Client: A phenylalanine sits in a surface loop of my target, a glutaredoxin domain-containing protein from Bdelloidea. How does my nanobody meet it?

Target: MSGSTKNFVNNKVSARRIMVFGKSKDPDSHQVKQILEQYLLPKDSYEWIDIETRQDCKQMENYFRTLCFTDRRQTPYIFIDQLYFGSLFELNLSHKDGSLKNVLLK

Starting nanobody: QVQLVESGGGLVQSGDSLRLSCTASGRIFSLSLMGWYRQAPGKRRELVADITFVGLTNYADSVKGRFTISRDNTKDTVYLQMNSLKPEDTAVYYCNAKVSVLGDDYWGKGTQVTVSS

The predicted pose of the binder on its target:
Amino acid sequence: MSGSTKNFVNNKVSARRIMVFGKSKDPDSHQVKQILEQYLLPKDSYEWIDIETRQDCKQMENYFRTLCFTDRRQTPYIFIDQLYFGSLFELNLSHKDGSLKNVLLK
Amino acid sequence: QVQLVESGGGLVQSGDSLRLSCTASGRIFSLSLMGWYRQAPGKRRELVADITFVGLTNYADSVKGRFTISRDNTKDTVYLQMNSLKPEDTAVYYCNAKVSVLGDDYWGKGTQVTVSS
Repeated sequence: MSGSTKNFVNNKVSARRIMVFGKSKDPDSHQVKQILEQYLLPKDSYEWIDIETRQDCKQMENYFRTLCFTDRRQTPYIFIDQLYFGSLFELNLSHKDGSLKNVLLK
Repeated sequence: QVQLVESGGGLVQSGDSLRLSCTASGRIFSLSLMGWYRQAPGKRRELVADITFVGLTNYADSVKGRFTISRDNTKDTVYLQMNSLKPEDTAVYYCNAKVSVLGDDYWGKGTQVTVSS
């Protein structure tokens, strides 16, 4: 795993409270973006990065696998407070049960 | 400082059940990955089970179907229900919390579980 790829991911995850790595052509990534936009998050606390066309996309996804505590290996990868929160399923579950507001807007 | 306090260990017979609890203090619990590791004499510490904030669980193959991890986010507590205990389950059980993918884990002091044949 490239040191520059690891450093890039670590720096982004530490710099934003809510950090999403997605692919703009991926329907799940699009849906996560739409869900998060409903919460009107502060610009300095939320970032969405498209990894699809990056040269290190595969290396980055391999690194996400080492950070992921489940067997999910698909975009989007959602990190909140420097923890892997999940992907579309987890975000949507929390959104529908009302708990996501408390997570995002603490 | 974050502290993890385990309870519920003890001496039981083969086939018995035990329930371990781990309560977190401080600000770590809300989004942390929490879990249980164990270390038997002469063996390396191994993951037993962990659980995400949203309730997704992961189990070691050796405990699947017998152990159940759960969490109560309102009490900052994670539980390990251990059924059908075997002598091979004898170990010190440690509570673990990962509060950042970029930092070190937090560990409890451990609780002994001893299963007699």

Consultant: Numbering each chain sequentially, that is Phe69, and binder Leu33 and Lys98 rest against it. CDR2 lies by the target's Phe85 and Glu90, while CDR3 reaches its Leu67 and Gln82. All structures and binding effects here are computed, not measured, and may be mistaken.

Client: Does editing the nanobody's Val99 to Gly, in CDR3, make it bind more tightly?

Consultant: Yes, it is predicted to. Valine only grazes target Asp81 and Leu83, and glycine still grazes Leu83. Binder Val101 gains target Val13, though Ser100 loses its hydrogen bond to target Gln82. The loop may be resettling. This mutant becomes the parent for further edits.

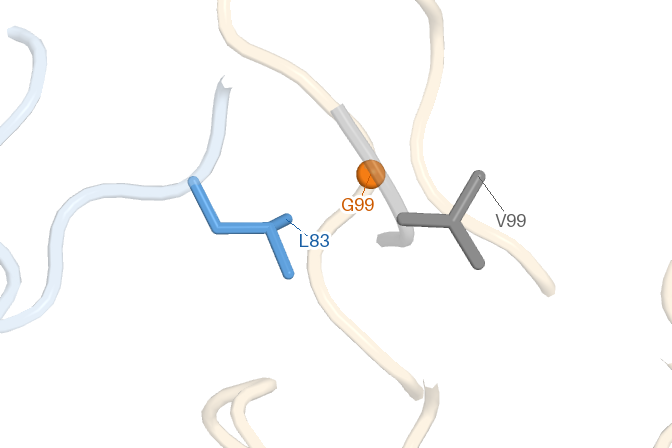
Val99 to Gly beside target Leu83, with the old side chain gray, the new one orange and target residues blue. The close-ups each come from a single predicted structure, whose polar contacts are dashed; the discussion ignores those that don't recur across predictions.

Client: With Ile28 to Tyr in CDR1 and Leu56 to Gly in CDR2, is it a weaker or stronger partner?

Consultant: Much stronger, the predictions suggest. Tyr28 gives up isoleucine's contact with target Asp81, and Gly56 only brushes Phe89 and Glu90, where leucine packed. The binder shifts, its Asp50 forming a salt bridge with target Arg73 and its Thr52 a hydrogen bond with Glu90. Removing bulk may allow that, though the edits aren't separated. Both are kept.

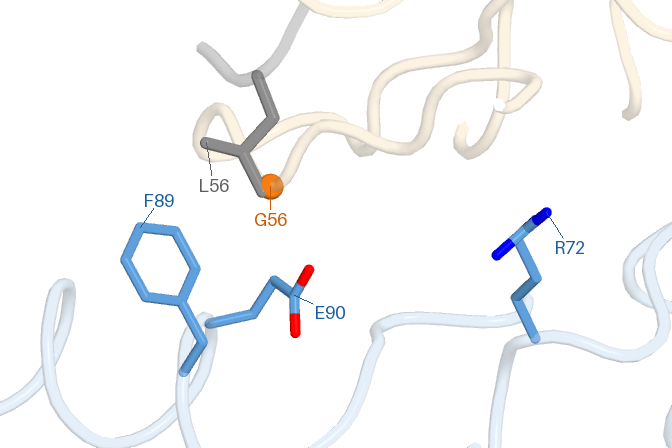
Leu56 to Gly near target Arg72, Phe89 and Glu90.

Client: Is binding impaired by Ser32 to Thr in CDR1 with Val101 to Asn in CDR3?

Consultant: Yes, severely, as modelled. Thr32 loses serine's hydrogen bond to the target's Tyr84 backbone. Val101 packs against target Val13, Leu67 and Phe79 and pairs backbones with Gln82, whereas Asn101 holds nothing steadily. A polar amide probably suits that greasy patch poorly, but either edit could be responsible. The parent stays.

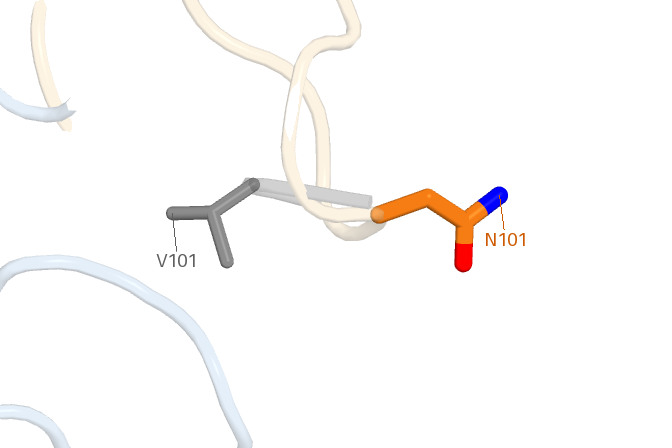
Val101 to Asn, with the old binder overlaid on the new pose and no target residue near enough to draw.

Client: What do Val54 to Phe in CDR2 and Asn96 to Leu in CDR3 do to binding strength?

Consultant: Predicted strength increases. Phe54 keeps valine's contacts with target Phe85 and Glu90 and extends to Ser94 and Val103. Leu96 packs against target Phe69, which asparagine hardly reaches. Both plausibly bury more nonpolar surface, and both carry forward.

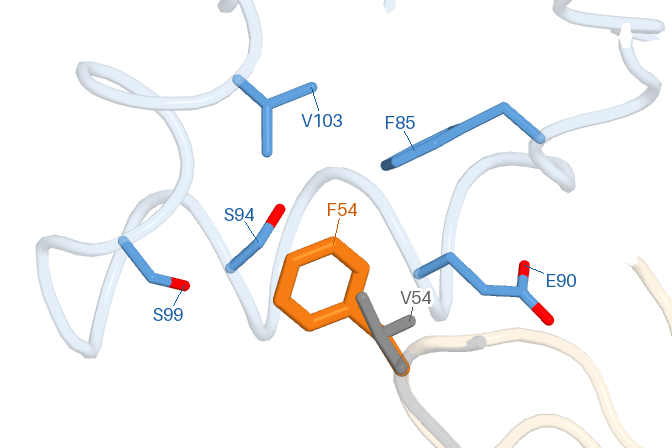
Val54 to Phe among target Phe85, Glu90, Ser94 and Val103.

Client: Does Leu33 to Arg in CDR1, with Phe54 to Val, tighten binding?

Consultant: No; predicted binding is far weaker, with no reliable placement on the target. In the parent, which stays, Leu33 sits against target Cys68, Phe69 and Tyr84. Valine has served at 54 before, so I suspect the charge introduced among those largely nonpolar residues.

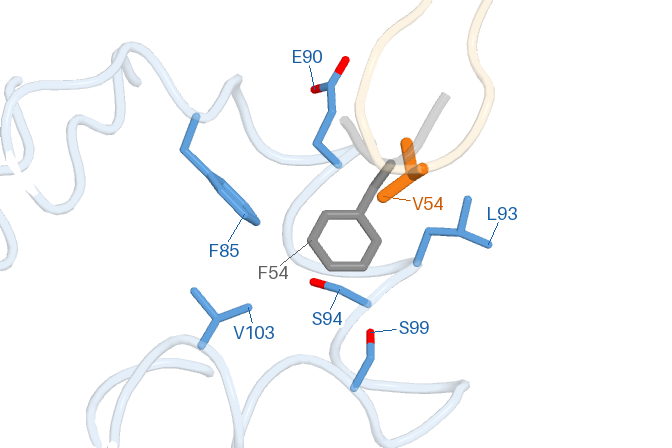
Phe54 to Val near target Phe85, Glu90 and Val103.

Client: Does Ser32 to Tyr alone make a weaker or stronger partner?

Consultant: Far weaker, it appears from the model, which finds no convincing pose. Ser32 merely skims target Leu83, so lost contacts explain little. The ring may not fit there. We keep serine.

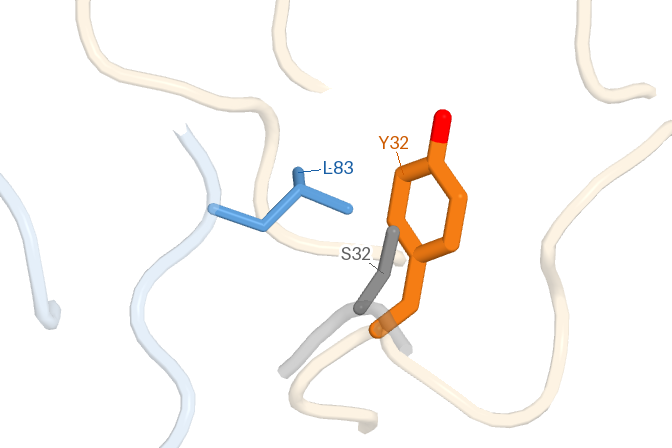
Ser32 to Tyr beside target Leu83.

Client: Is binding impaired by Gly56 to Leu with Lys98 to Asn in CDR3?

Consultant: Yes, heavily, in the prediction, and the pose is left uncertain. The parent's Gly56 backbone bonds to target Arg73, while Lys98 bonds to the target's Thr66 backbone and lies along Leu67 and Phe69. Leucine may crowd the loop, and asparagine may fall short. Neither is kept.

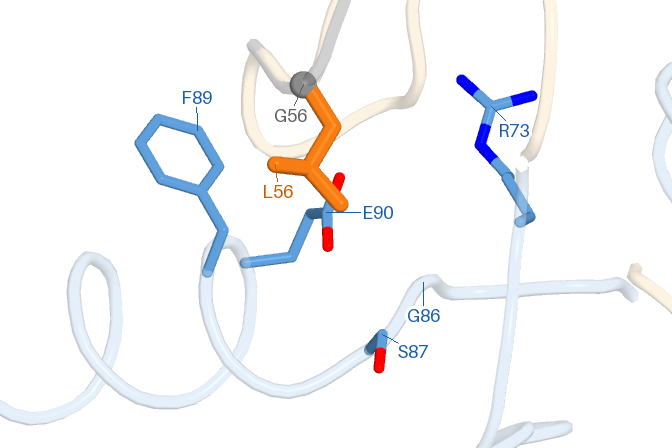
Gly56 to Leu on the parent's pose, near target Arg73, Phe89 and Glu90.

Client: What is the impact of Ser100 to Asp and Leu102 to Asp, both in CDR3?

Consultant: Computed binding strength falls sharply, and no credible complex emerges. In the parent, Ser100 hydrogen-bonds to target Gln82 and Leu102 packs on target Asn10. Carboxylates are costly to strip of water, and target Asp81 might repel them. The parent stands.

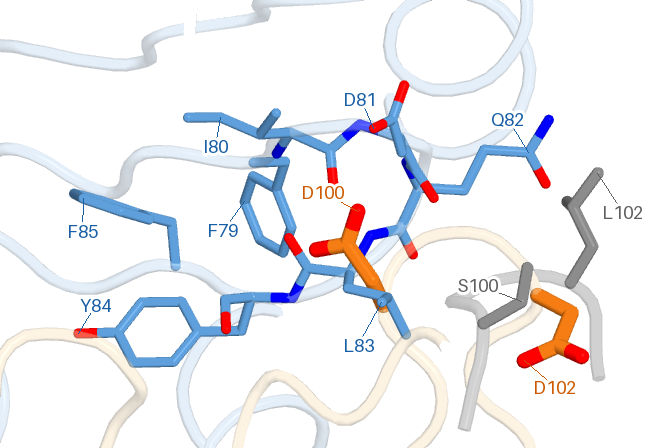
Ser100 to Asp and Leu102 to Asp on the parent's pose, near target Phe79, Asp81 and Gln82.

Client: Does returning Gly99 to Val give tighter binding?

Consultant: Yes, tighter by prediction, so valine is adopted. Either residue only grazes target Gln82 and Leu83. Elsewhere, binder Leu47 gains target Asp71, and Asp50 trades target Arg73 for Thr70 and Arg72. Local contacts don't explain why the reversal helps; the edits kept in between may have changed what suits this position.

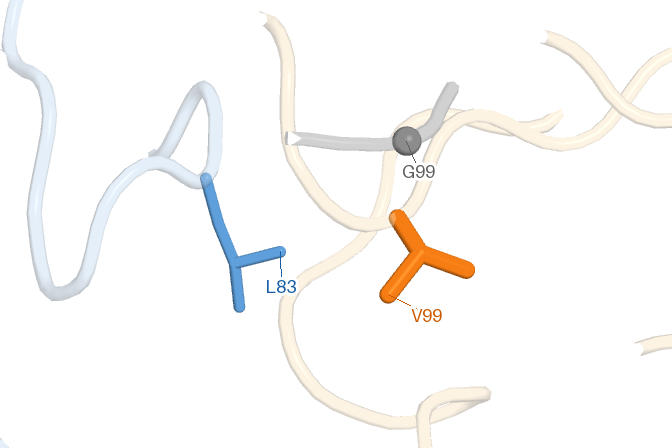
Gly99 to Val beside target Leu83.

Client: Is the mutant with Thr52 to His in CDR2 and Leu102 to His a weaker or stronger partner?

Consultant: Much weaker, computationally, with no dependable pose. The parent's Thr52 hydrogen-bonds to target Glu90, and Leu102 rests on the target helix at Asn10, Val13 and Ser14. A rigid, polar imidazole may fit either spot badly. Both edits are dropped.

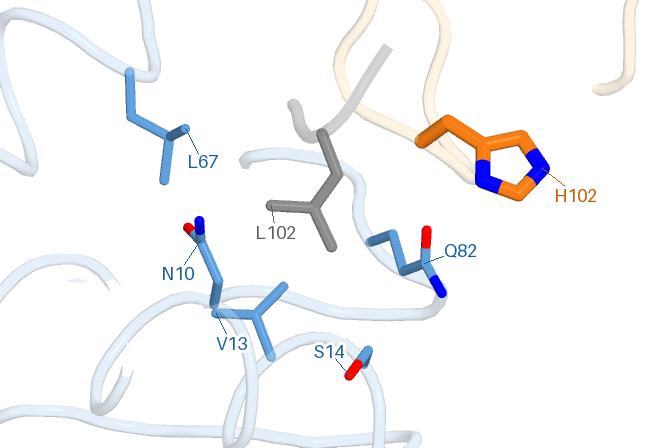
Leu102 to His on the parent's pose, by target Asn10, Val13 and Ser14.

Client: Is binding impaired by Phe54 to Leu with Gly55 to Val, in CDR2?

Consultant: Yes, it is predicted to be. Leu54 retains target Phe85 and Glu90 but not Ser94 and Val103. Val55, like glycine, scarcely meets target Phe89, though its branching could strain the loop. Binder Asp50 also ends up near the like charge of target Asp71. The parent is unchanged.

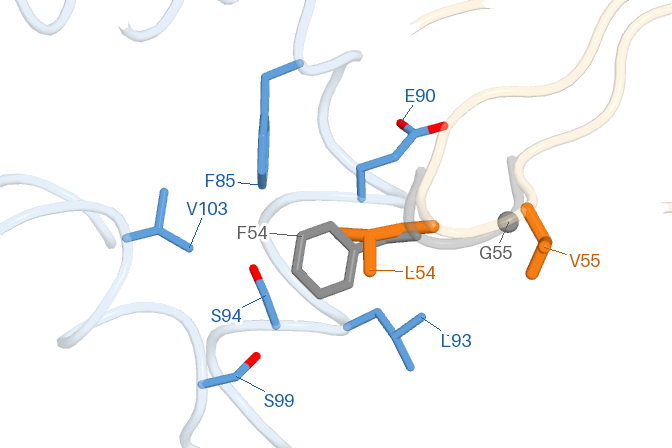
Phe54 to Leu and Gly55 to Val near target Phe85, Glu90 and Val103.

Client: How do Thr52 to Ile and, in CDR3, Asp105 to Asn affect binding strength?

Consultant: It drops steeply in the model. Isoleucine has no hydroxyl for target Glu90 and packs on Tyr84 instead, while the binder's framework Tyr37 lets go of target Phe69. Asn105 loses only a faint touch on Phe69, so I lean toward position 52 as the cause. Neither edit is retained.

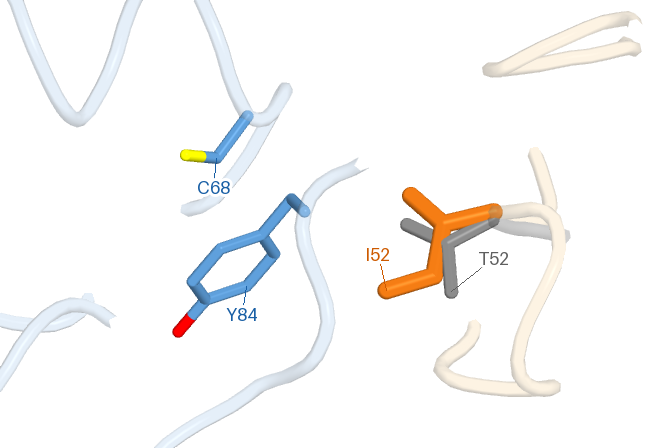
Thr52 to Ile near target Cys68 and Tyr84, with the old binder overlaid on the new pose.

Client: Does Phe54 to Ser with Val101 to Ala bind more tightly?

Consultant: No; binding is expected to be weaker. Ser54 hydrogen-bonds to target Ser94 but leaves Phe85 and Val103. Ala101 keeps target Phe79 and the backbone pairing with Gln82, yet loses Leu67 and Tyr84. Both shed nonpolar packing, the likely cost, so the parent stays.

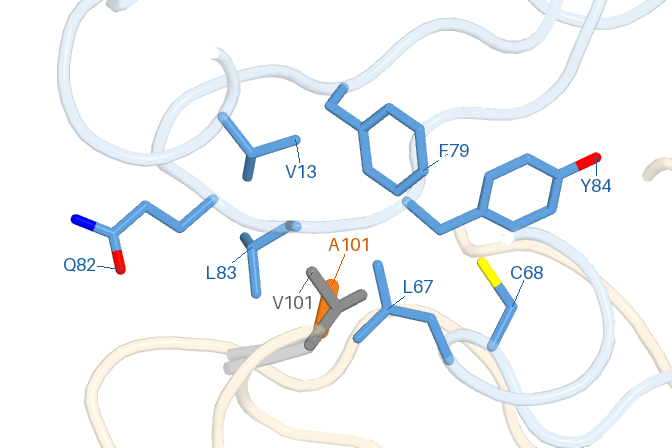
Val101 to Ala among target Leu67, Phe79, Gln82 and Tyr84.

Client: Do Asp50 to Leu and Asn58 to Gly, in CDR2, make a weaker or stronger partner?

Consultant: Far weaker, the prediction indicates, without a trustworthy pose. The parent's Asp50 hydrogen-bonds to target Thr70 and forms a salt bridge with Arg72, while Asn58 bonds to target Asp71. Neither replacement can supply those polar side-chain interactions, and neither is kept.

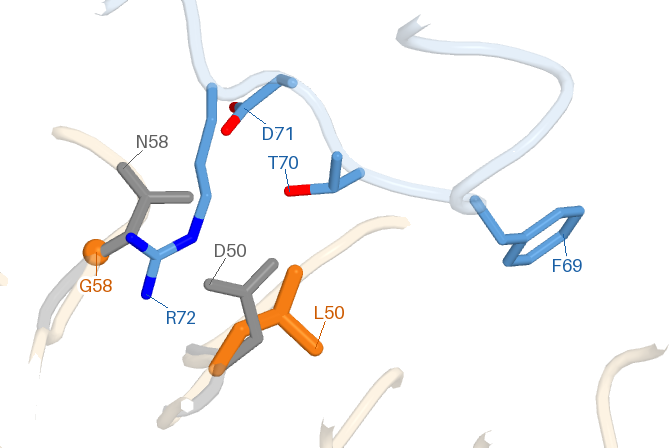
Asp50 to Leu and Asn58 to Gly on the parent's pose, facing target Thr70, Asp71 and Arg72.

Client: Is binding impaired by Asp50 to Ala alone?

Consultant: Yes, greatly, as computed. Alanine loses target Thr70 and Arg72 and only brushes Phe69. Binder Tyr37, Leu47 and Gly56 lose interactions with that loop too, suggesting the carboxylate anchors a wider network. Aspartate stays.

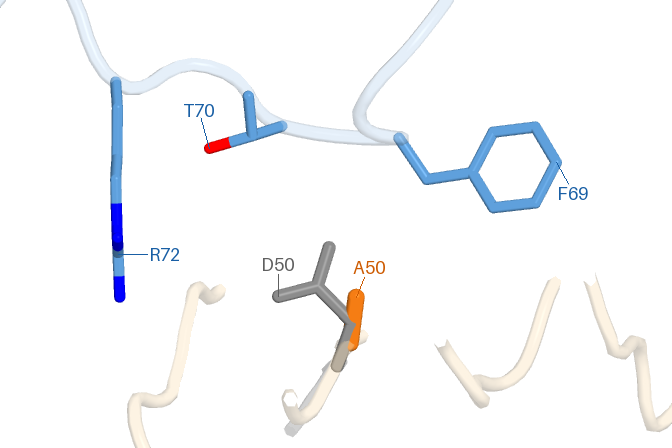
Asp50 to Ala by target Phe69, Thr70 and Arg72.

Client: What impact do Asp50 to Tyr and Gly56 to Tyr have?

Consultant: Modelled binding strength decreases greatly. Tyr50 packs on target Phe69 and bonds to its backbone, but both positions lose target Arg72, and Tyr56 only skims Glu90. The binder shifts, bringing its Phe53 and Phe54 onto target Leu83. The new packing apparently can't replace the polar network, so we keep the parent.

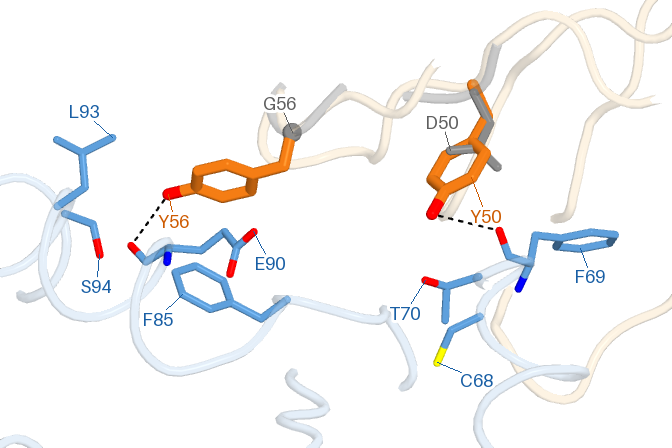
Asp50 to Tyr and Gly56 to Tyr near target Phe69, Thr70 and Glu90, with the old binder overlaid on the new pose.

Client: Does Ser100 to Asn bind more tightly?

Consultant: No, predicted binding is essentially unchanged. Asparagine preserves the hydrogen bond to target Gln82 and adds some packing there. Either small, neutral polar residue seems adequate, and serine remains.

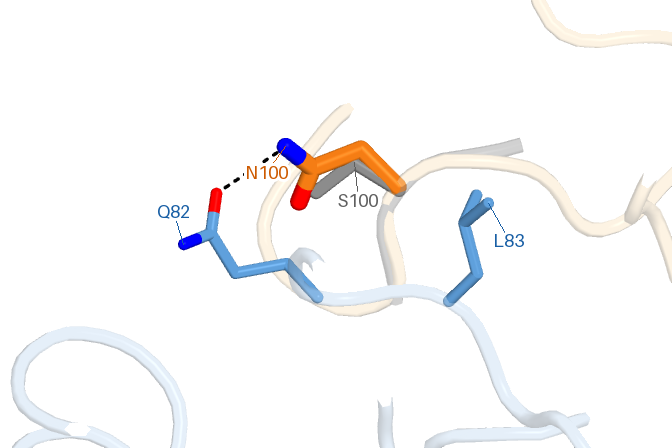
Ser100 to Asn beside target Gln82 and Leu83.

Client: Is Phe54 to Val, by itself, a weaker or stronger partner?

Consultant: Apparently neither, in the prediction. Valine holds target Phe85 and Glu90 while giving up Ser94 and Val103, so the ring's extra reach seems dispensable. That casts suspicion on Arg33 and Val55 in the earlier pairs, and suggests Leu96 drove the gain it shared with Phe54, though none was isolated. The parent keeps Phe54.

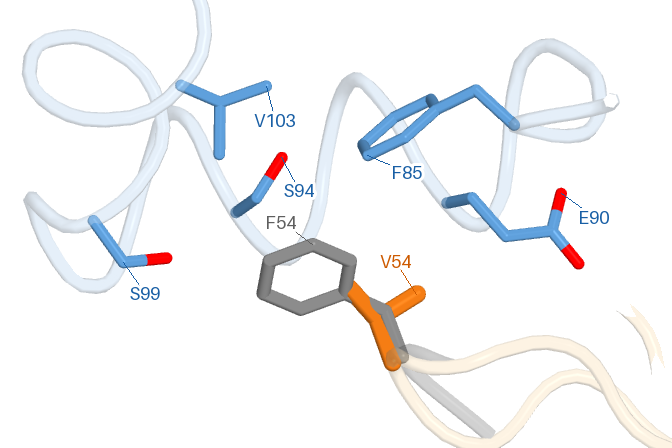
Phe54 to Val near target Phe85, Glu90, Ser94 and Val103.

Client: Is binding impaired by Gly56 to Leu alone?

Consultant: Yes, the predicted loss is large. Leucine packs on target Tyr84 and Glu90, but glycine's backbone bond to Arg72 disappears, the pose shifts, and binder Tyr37 leaves target Phe69. This pose probably has no room for a bulky side chain here. Glycine stays.

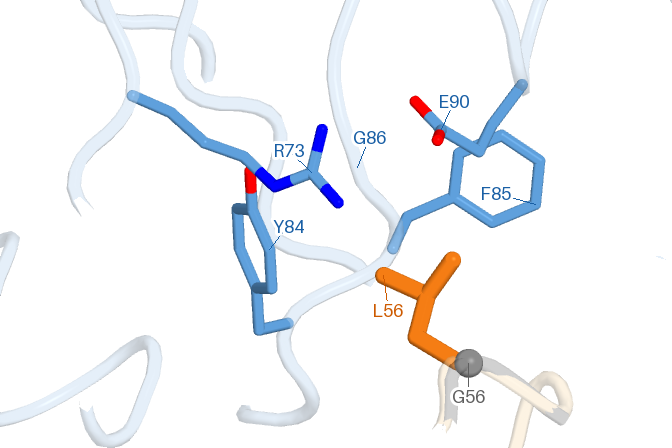
Gly56 to Leu near target Tyr84 and Glu90, with the old binder overlaid on the new pose.

Client: Which design comes out best?

Consultant: The current parent, carrying Ile28 to Tyr, Val54 to Phe, Leu56 to Gly and Asn96 to Leu, with Val99 restored. It is predicted to bind far better than the start, through a confidently modelled interface.

Final nanobody: QVQLVESGGGLVQSGDSLRLSCTASGRYFSLSLMGWYRQAPGKRRELVADITFFGGTNYADSVKGRFTISRDNTKDTVYLQMNSLKPEDTAVYYCLAKVSVLGDDYWGKGTQVTVSS

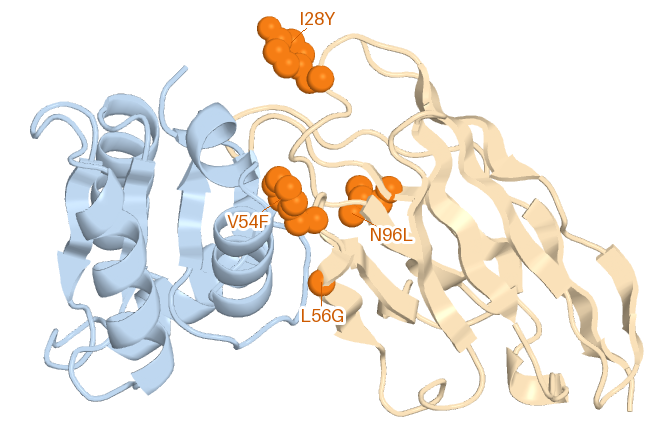
The whole final complex, with the target pale blue, the binder pale orange and side chains that differ from the start as orange spheres.

Client: So what does this target want from a binder?

Consultant: The predictions favor a grip on its loop from Phe69 to Arg72. Binder Tyr37, Leu96 and Trp107 surround Phe69, while Asp50, Asn58 and the Gly56 backbone supply polar partners for the rest. Single edits most clearly support aspartate at 50, glycine at 56 and a small residue at 32.

Paired edits suggest keeping Thr52's hydroxyl for target Glu90, and nonpolar side chains at 33 for target Tyr84, at 101 for Leu67 and Phe79, and at 102 for Val13. Position 54 accepts valine or phenylalanine against target Phe85, and 100 accepts serine or asparagine for target Gln82. The predictions argue against bulk at 32 or 56, charged or polar groups on the nonpolar patches, and trading Asp50's interactions for extra packing.